Side-chain edits at the interface between a nanobody and ClpS

The target was the bacterial ATP-dependent Clp protease adaptor ClpS: MPEAPDVQKIERPTESPSRETEESLDEPWHVILYNDEIHTFDEVIGQLIKATGCSRGRAEDLAWTVHTKGKAEVFSGTFEECLRVEGVLAEIGLVTEIRG

The starting binder was this nanobody, numbered sequentially along its chain: QLQLVESGGGLVQPGGSLRLSCEASGFSVSTSSMYWYRQAPGKQRELVAFISRGDRAHYADSVKGRFTISRDNAKNTVYLQMNSLRPEDTAIYYCVTPPGEDRPYLLYWGKGTPVTVSS

The two are predicted to dock like this:
């Protein structure tokens, strides 16, 4: 049977009483938002603010980038944060991808 | 025409193993992220495993250390190796691909492959 070597190589420091940030040992994950022909500019902006908590100015810039470039990175963080962001964007049918 | 076909499911005793396959056609798995989701009767679908375009993997806590996602680009197939199976792993398993640069518009779900773990 093949081995299951799915653990990233991470050297964990010698433990002291725990609060070392273990998340600093993992690279962030990224959420990419793709353009579509269905949603209005305002719908995309509203959902970006809801999903990521960014300013309206940032959301407008992202929506414009998605429109003009076909896609944009809209969030980075832990996998669980990215999955939550994807879930909120998906509430109105926006299409995303998590990259790492 | 894009298609995902899961296979490898079946009936297995607790502690057993299965390998699920997800064969893609109409696009290349080498440039795609892929998810495995599962849905038990009466429950919401839940993430099981994810593999990014760069072969970086993530697993739900409930399967970490027991399941392994992998990709074979030559066969255009993504796998889920499931070891140490438990009754709570009983579900229909789906592979899912998000959009990519060559198909930016659609998520694709397979038809699913049922897995039953019972004593």
């Amino acid at each position: 049977m093949p081995e299951a070597p799915d653990v990233q190589k991470i050297e964990r420091p010698t433990e002291s009483p725990s609060r070392e940030t273990e998340e600093s040992l993992d690279e962030p994950w990224h959420v990419i938002l793709y353009n579509d022909e269905i949603h209005t500019f305002d719908e995309v902006i509203g959902q970006l603010i809801k999903a990521t908590g960014c300013s309206r100015g940032r959301a407008e810039d992202l929506a414009w980038t998605v429109h003009t470039k076909g896609k944009a990175e809209v969030f980075s963080g832990t996998f669980e944060e990215c999955l939550r962001v994807e879930g909120v964007l998906a509430e109105i049918g926006l299409v995303t991808e998590i990259r790492g | 025409q894009l298609q995902l076909v899961e296979s490898g499911g079946g009936l297995v005793q607790p502690g057993g193993s299965l390998r699920l396959s997800c064969e893609a056609s109409g696009f290349s798995v080498s440039t795609s992220s892929m998810y495995w989701y599962r849905q038990a009767p009466g429950k919401q679908r839940e993430l099981v495993a994810f593999i990014s375009r760069g072969d970086r993997a993530h697993y739900a806590d409930s399967v970490k250390g027991r399941f392994t996602i992998s990709r074979d680009n030559a066969k255009n197939t993504v796998y889920l190796q499931m070891n140490s199976l438990r009754p709570e792993d009983t579900a229909i398993y789906y592979c899912v691909t998000p959009p990519g640069e060559d198909r930016p518009y659609l998520l694709y779900w397979g038809k699913g492959t049922p897995v039953t773990v019972s004593s």

All structures were computed, and every statement about binding rests on an assessment of those predicted interfaces rather than on measurement.

1. The first variant combined S33D in CDR1 with R56I and H58L in CDR2, and was predicted to bind far more weakly than the starting design. Originally, S33 had hydrogen-bonded to target E97, R56 to the backbone of target E27 and P28, and H58 to target E80. The variant could not be placed reliably on ClpS. An aspartate beside E97 would probably be repelled, and aliphatic side chains cannot supply the other hydrogen bonds, but these effects could not be separated.

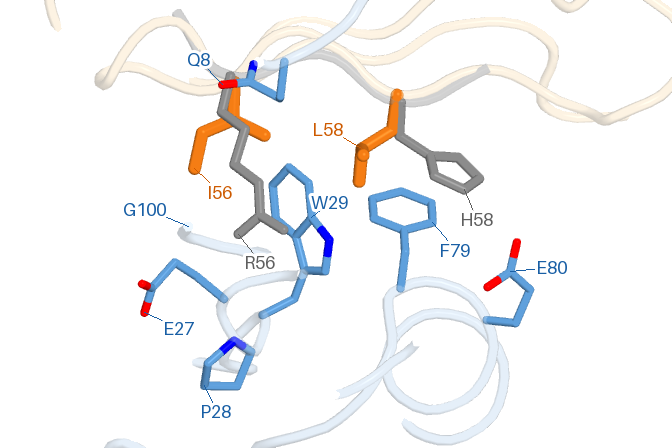
R56I and H58L laid onto the earlier pose, with old side chains gray, new ones orange and target residues, including E27, P28, F79 and E80, blue. Here and below, any dashes link polar atoms that lie close in one sampled model; the discussion ignores those that don't recur across predictions.

2. With R53W, R56V and H58I, all in CDR2, predicted binding was much weaker than for the starting design. R53 had formed a salt bridge with target E97, while R56 and H58 had supplemented their hydrogen bonds by resting against target W29 and F79, respectively. No dependable arrangement of the complex emerged, suggesting that hydrophobic bulk could not replace this set of polar interactions.

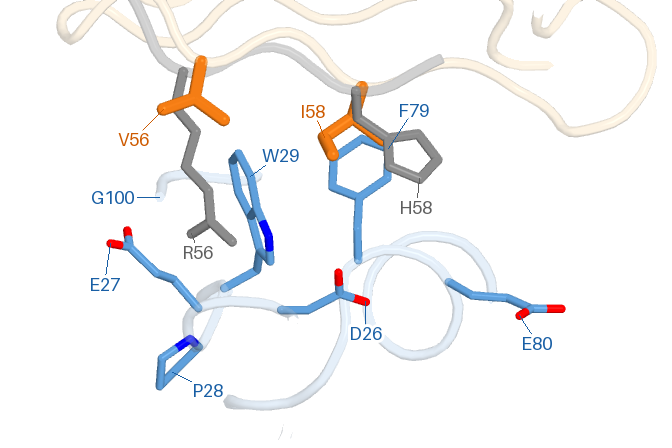
R56V and H58I near target E27, P28, W29, F79 and E80.

3. The combination of F50I in CDR2 with L106G and L107Y in CDR3 was predicted to bind more tightly than the starting design and became the running best. Neither leucine had made a lasting target contact. Y107 now lay against target V95 and T96 and hydrogen-bonded to both the backbone and side chain of T96, while G106 grazed V95. I50 kept the contacts with target F79 and I98 but gave up W29. The binder also shifted, gaining hydrogen bonds from its S33 backbone to target E97 and from Y35 to the target I98 backbone, and bringing I51 against target S18. Tyrosine, which offers both a ring and a hydroxyl, plausibly suited this strand, although no edit could be credited alone.

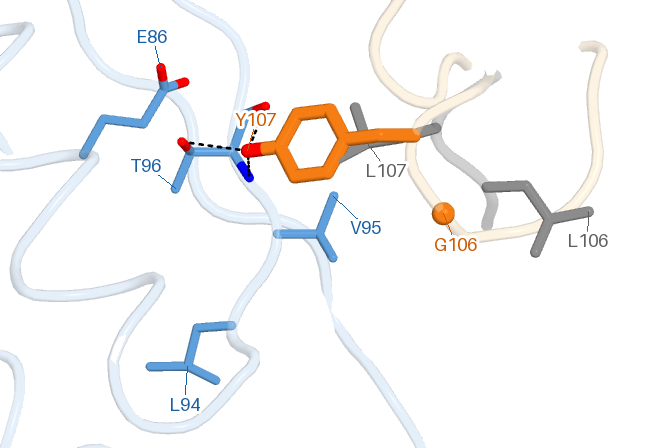
L107Y and L106G near target L94, V95 and T96, with the old binder laid onto the new pose.

4. H58W left predicted binding essentially unchanged and was not carried forward. In the running best, this CDR2 histidine lay against target W29 and F79. Tryptophan preserved those contacts, reached target L83 and hydrogen-bonded to target E80. The site evidently had room for a larger ring, but the added contacts brought no clear advantage.

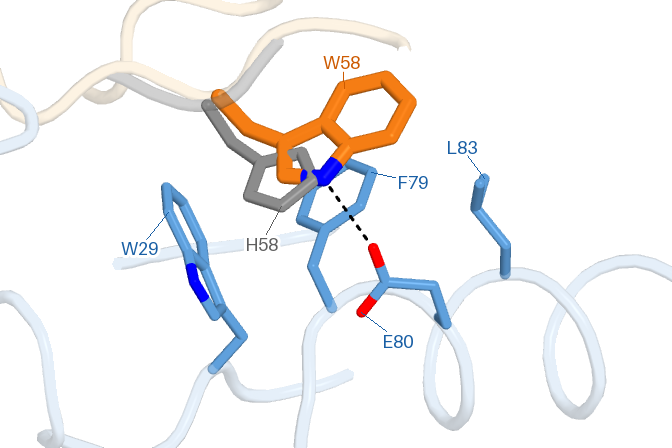
H58W among target W29, F79, E80 and L83.

5. The CDR2 edit I51Y was expected to reduce affinity sharply. Like isoleucine, tyrosine touched target S18, and it added a hydrogen bond to the target S16 backbone. Elsewhere, however, binder S33 lost its backbone-mediated hydrogen bonds with target E97 and I98, and Y107 no longer packed against target T96. Accommodating the larger residue may have displaced the binder from this strand, at a cost exceeding the local gain.

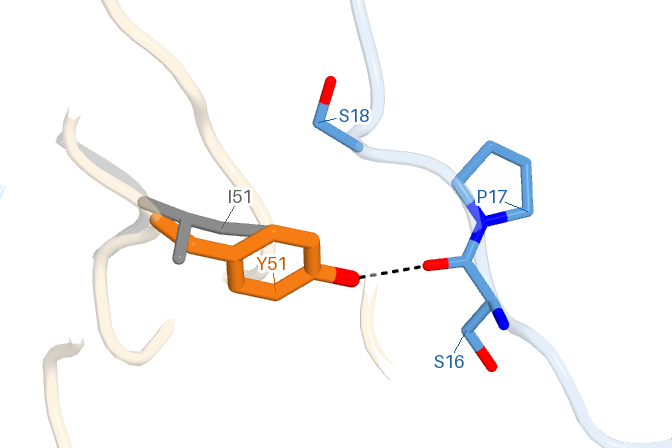
I51Y beside target S16, P17 and S18.

6. Together, H58I and the CDR3 edits G100I and Y105N were predicted to destabilize the complex severely. In the running best, Y105 had nestled against target Y34, D36 and V95, hydrogen-bonding to D36 and the V95 backbone, whereas binder G100 had only brushed Y34. The variant had no well-defined position on the target. Removing the rings at positions 58 and 105 may have cost packing, and replacing glycine may have strained the loop.

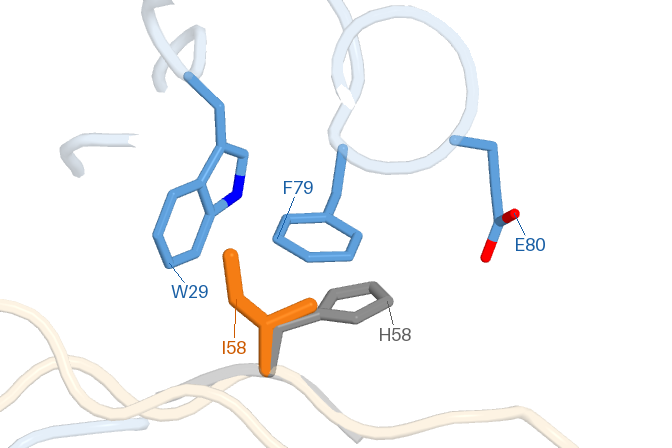
H58I laid onto the earlier pose, near target W29, F79 and E80.

7. Predicted binding was far weaker with S33L alone. This CDR1 serine had fitted closely against target E97, hydrogen-bonding to it through both backbone and side chain, and had also bonded to the target I98 backbone. With leucine, the binder could not be docked with confidence. A small hydroxyl-bearing residue apparently suited this close approach, consistent with the earlier variant containing S33D.

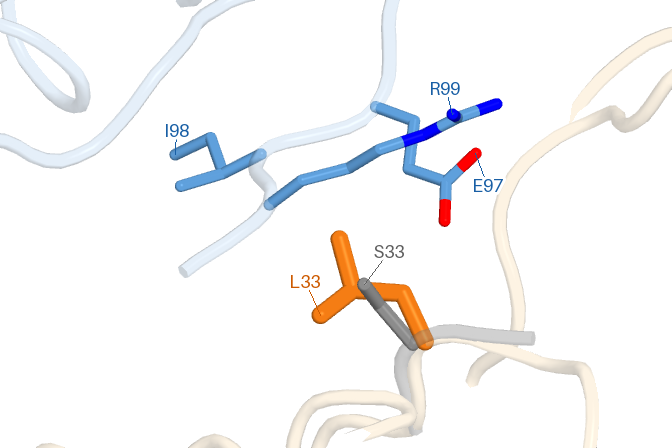
S33L laid onto the earlier pose, beside target E97, I98 and R99.

8. The R53N variant was predicted to bind more weakly than the running best. Arginine had paired with target E97 while lying near the like-charged target R99, which asparagine only skimmed. Binder S52 gained a hydrogen bond to the target G100 backbone, but E101 lost its salt bridge with target R99 and Y107 its packing against target T96. The pairing with E97 seemed to be worth more than any relief from repulsion.

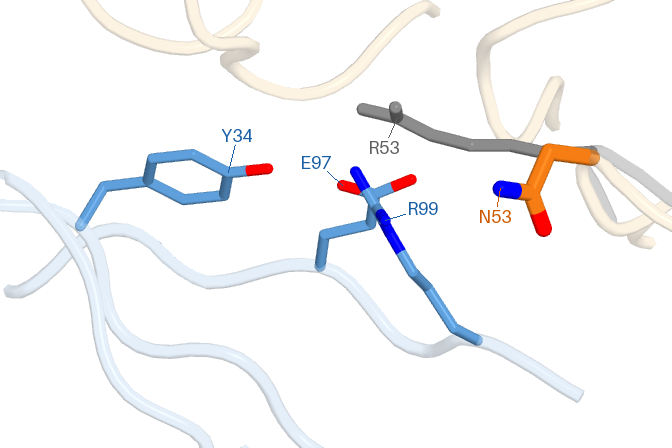
R53N with target Y34, E97 and R99.

9. G54D, in CDR2, was expected to reduce affinity. The glycine backbone had hydrogen-bonded to target R19. Although aspartate might in principle have paired with that arginine, it made no persistent target contact, and binder Y107 ceased to pack against target T96. Glycine permits backbone angles that are unfavorable for other residues, so the edit may have altered the shape of the loop.

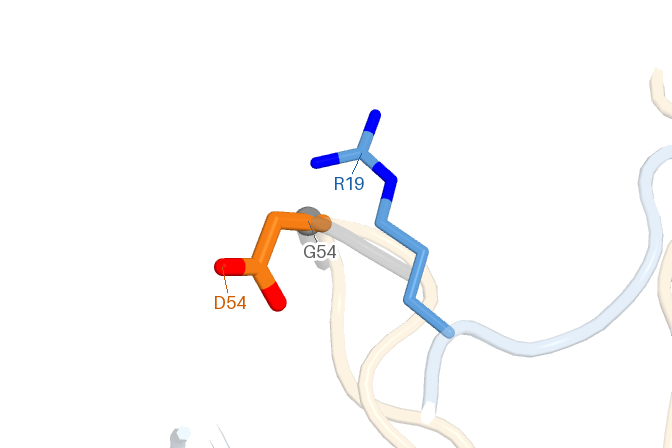
G54D and target R19.

10. Introducing I51P, G54L and R56Y into CDR2 made predicted binding much weaker. In the running best, R56 had stretched among target R19, S24, E27, W29 and G100, hydrogen-bonding to the backbone of S24, E27 and P28. The variant yielded no trustworthy pose. Tyrosine could hardly reproduce the bonding of a guanidinium group, and proline and leucine may have distorted the loop, but their shares of the loss were unresolved.

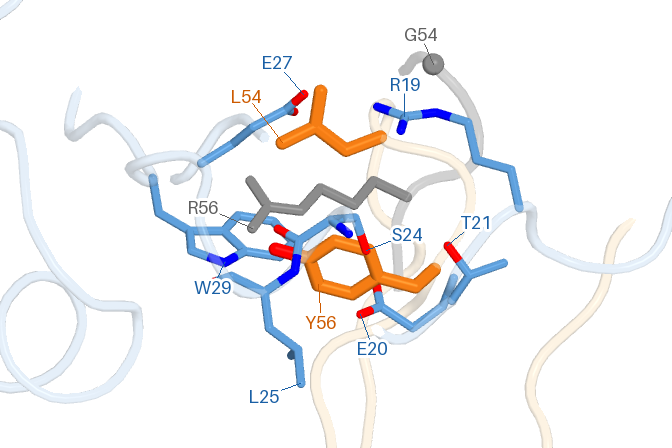
R56Y and G54L laid onto the earlier pose, near target R19, S24, E27 and W29.

11. A variant carrying R53I, P99V and Y105G was predicted to bind far more weakly. The edits removed the charge that had paired with target E97, the CDR3 proline that had rested on target Y34 and V95, and the tyrosine that had spanned target Y34, D36 and V95. The resulting complex was too uncertain for new contacts to be assigned, and any of these losses could have contributed.

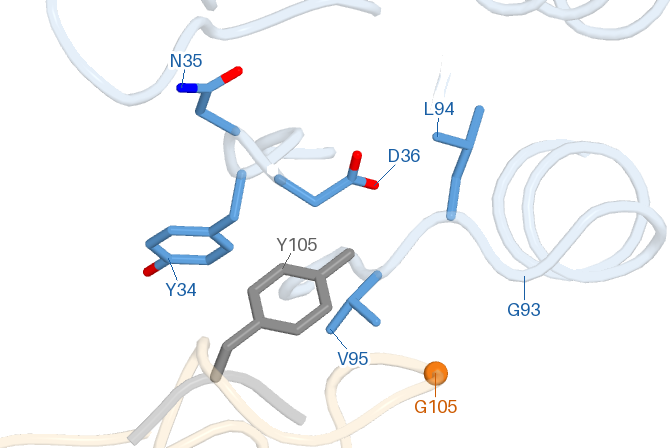
Y105G laid onto the earlier pose, near target Y34, D36 and V95.

12. Y35N, in CDR1, was predicted to destabilize the complex greatly. Tyrosine had hydrogen-bonded to the target I98 backbone, whereas asparagine made no consistent contact. Binder S33 also lost its backbone-mediated bonds with target E97 and I98, and framework residue L47 parted from target L83. Asparagine can form hydrogen bonds but was probably too short to do so here, and the neighboring contacts may have depended on the tyrosine's support.

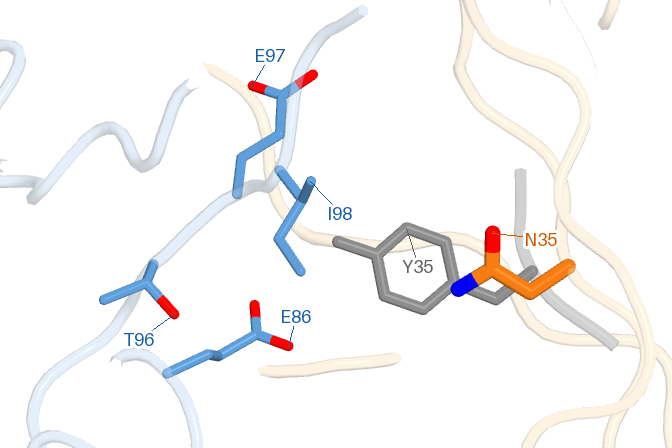
Y35N near target E86, T96, E97 and I98.

13. The edits R56T, P98L and Y107R were jointly expected to cause a large reduction in affinity. R56 had engaged the target loop around E27, P98 had leaned on target E97, and Y107 had held target V95 and T96. No reliable binding orientation was found. Threonine presumably lacked the reach of arginine, while the CDR3 edits may have spoiled the fit along the strand, but the variant did not distinguish these possibilities.

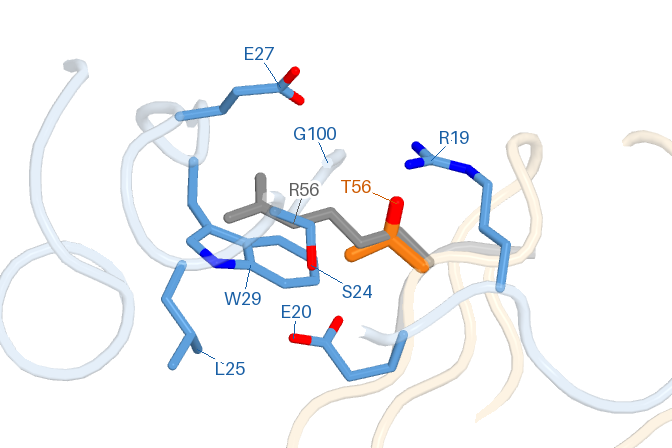
R56T laid onto the earlier pose, among target R19, S24, E27, W29 and G100.

14. With H58N, predicted binding was weaker than for the running best. Asparagine still touched target W29 and F79, but the binder moved, losing the salt bridge from its own R19 to target E15, the contact of I51 with target S18 and the hydrogen bond from G54 to target R19. Since tryptophan had been tolerated, a ring may fit this aromatic patch better than a small amide, although the local contacts did not establish this.

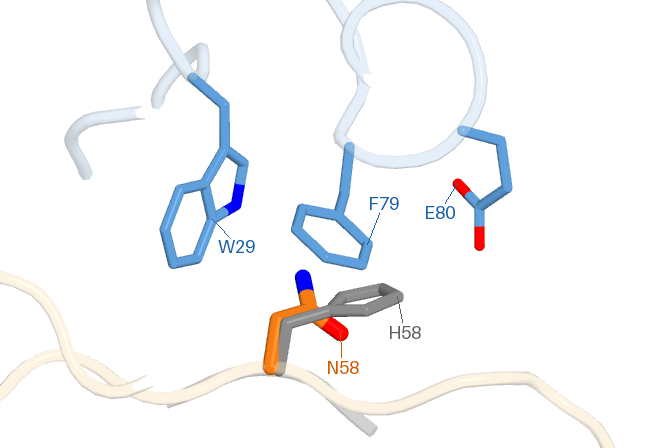
H58N beside target W29, F79 and E80.

15. On its own, R53I gave a variant predicted to bind much more weakly. Isoleucine could not maintain the salt bridge with target E97, and the binder's placement became uncertain. This edit was thus sufficient for a large loss without P99V or Y105G. It was also more damaging than R53N, perhaps because a branched, nonpolar side chain was especially ill-suited to the charged surroundings of target E97 and R99.

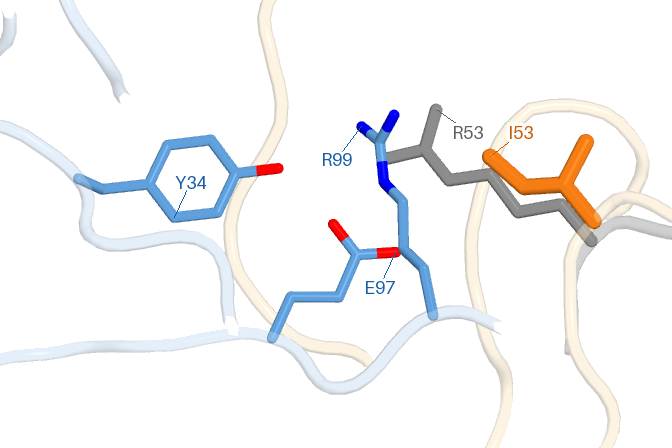
R53I with target Y34, E97 and R99.

16. The CDR3 edit P99R was expected to enhance affinity, and this variant became the running best. Proline had packed against target Y34 and V95, whereas arginine made only glancing contact with V95. The adjacent binder P98 gained contact with target T96, while the links from binder R19, I51 and G54 to target E15, S18 and R19 disappeared, suggesting that these were dispensable. The contacts did not readily explain the improvement, though removing the proline may have let CDR3 settle more favorably.

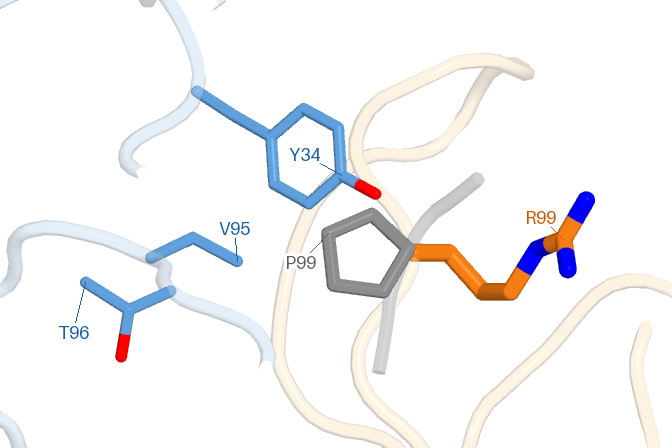
Binder edit P99R near target Y34, V95 and T96.

17. R53K was predicted to destabilize the complex relative to the new running best. There, arginine had formed the salt bridge with target E97, hydrogen-bonded to target Y34 and lain against target R99. Lysine retained only the unfavorable proximity to that positive residue. Binder S52 and Y107 gained contacts with target G100 and T96, respectively, while R56 and P98 lost packing against target E27 and T96. Charge alone appeared insufficient, pointing to a role for the reach and flat shape of the guanidinium group.

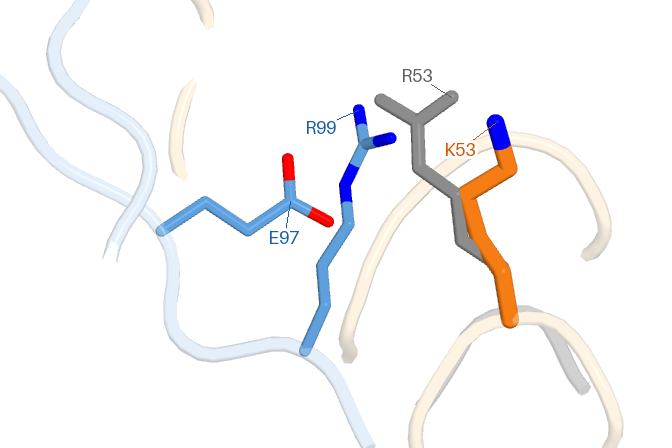
R53K near target E97 and R99, with the old binder laid onto the new pose.

18. Predicted binding became far weaker when R56I was made alone. Arginine had hydrogen-bonded to the backbone of target S24, E27 and P28 while lying along target E27, W29 and G100. The isoleucine variant adopted no convincing pose. As with the combinations containing valine, tyrosine or threonine here, the result suggested that this target loop favored a long side chain able to donate hydrogen bonds in several directions.

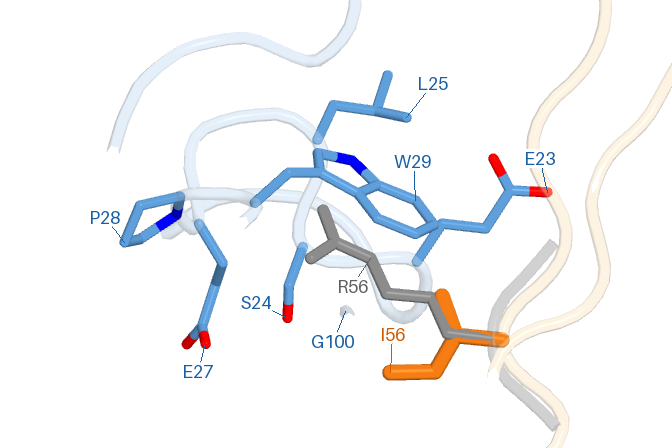
R56I laid onto the earlier pose, among target S24, E27, P28, W29 and G100.

19. The variant with S33D, S52A and G106N was predicted to bind far more weakly than the running best. S33 had bonded to target E97 and I98, S52 had rested against target R99, and G106 had scarcely reached target V95. The new complex could not be modelled with confidence. Repulsion between D33 and target E97 was again plausible, but S33D was never tested in isolation.

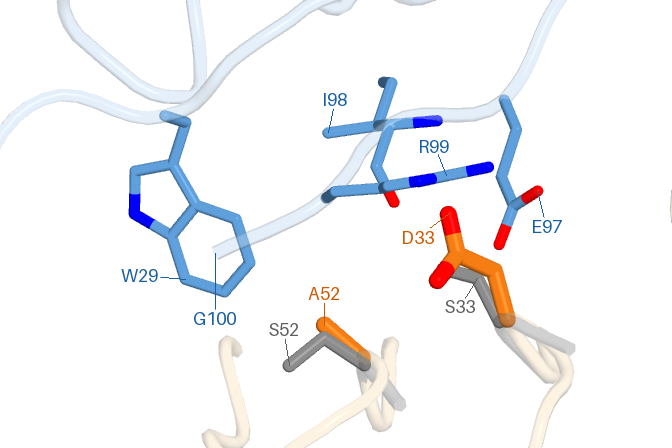
S33D and S52A laid onto the earlier pose, near target E97, I98 and R99.

The best design overall was variant 16, which carried F50I, P99R, L106G and L107Y: QLQLVESGGGLVQPGGSLRLSCEASGFSVSTSSMYWYRQAPGKQRELVAIISRGDRAHYADSVKGRFTISRDNAKNTVYLQMNSLRPEDTAIYYCVTPRGEDRPYGYYWGKGTPVTVSS

It was predicted to bind far more tightly than the starting design, and its interface was modelled with moderate confidence.

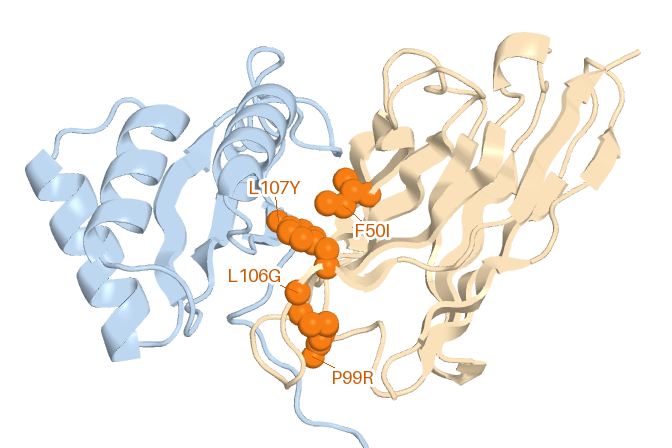
The whole final complex, with ClpS pale blue, the binder pale orange and side chains that differ from the start as orange spheres.

Taken together, the predictions favored a binder that met the target strand from T96 to R99 with well-placed polar groups: a small serine at position 33, a long-reaching tyrosine at 35 and an arginine at 53 to pair with target E97. Another arginine, at 56, held the backbone of the target loop from S24 to P28. Every single edit at these positions weakened predicted binding, including the conservative R53K. Binder L47 and I50 covered the hydrophobic surface of target F79, L83 and I98, and position 58 did best with a ring, either histidine or tryptophan, against target W29 and F79.

In CDR3, the predictions favored tyrosine at 107 against target V95 and T96, as introduced together with I50 and G106, and arginine over proline at 99. Binder E101 formed salt bridges with target K71 and R99, and R103 with target E37, although neither position was edited. The predictions argued against hydrophobic replacements for the CDR2 arginines, a bulky or probably an acidic residue at 33, a short amide at 35 or 58, tyrosine at 51 and aspartate at 54.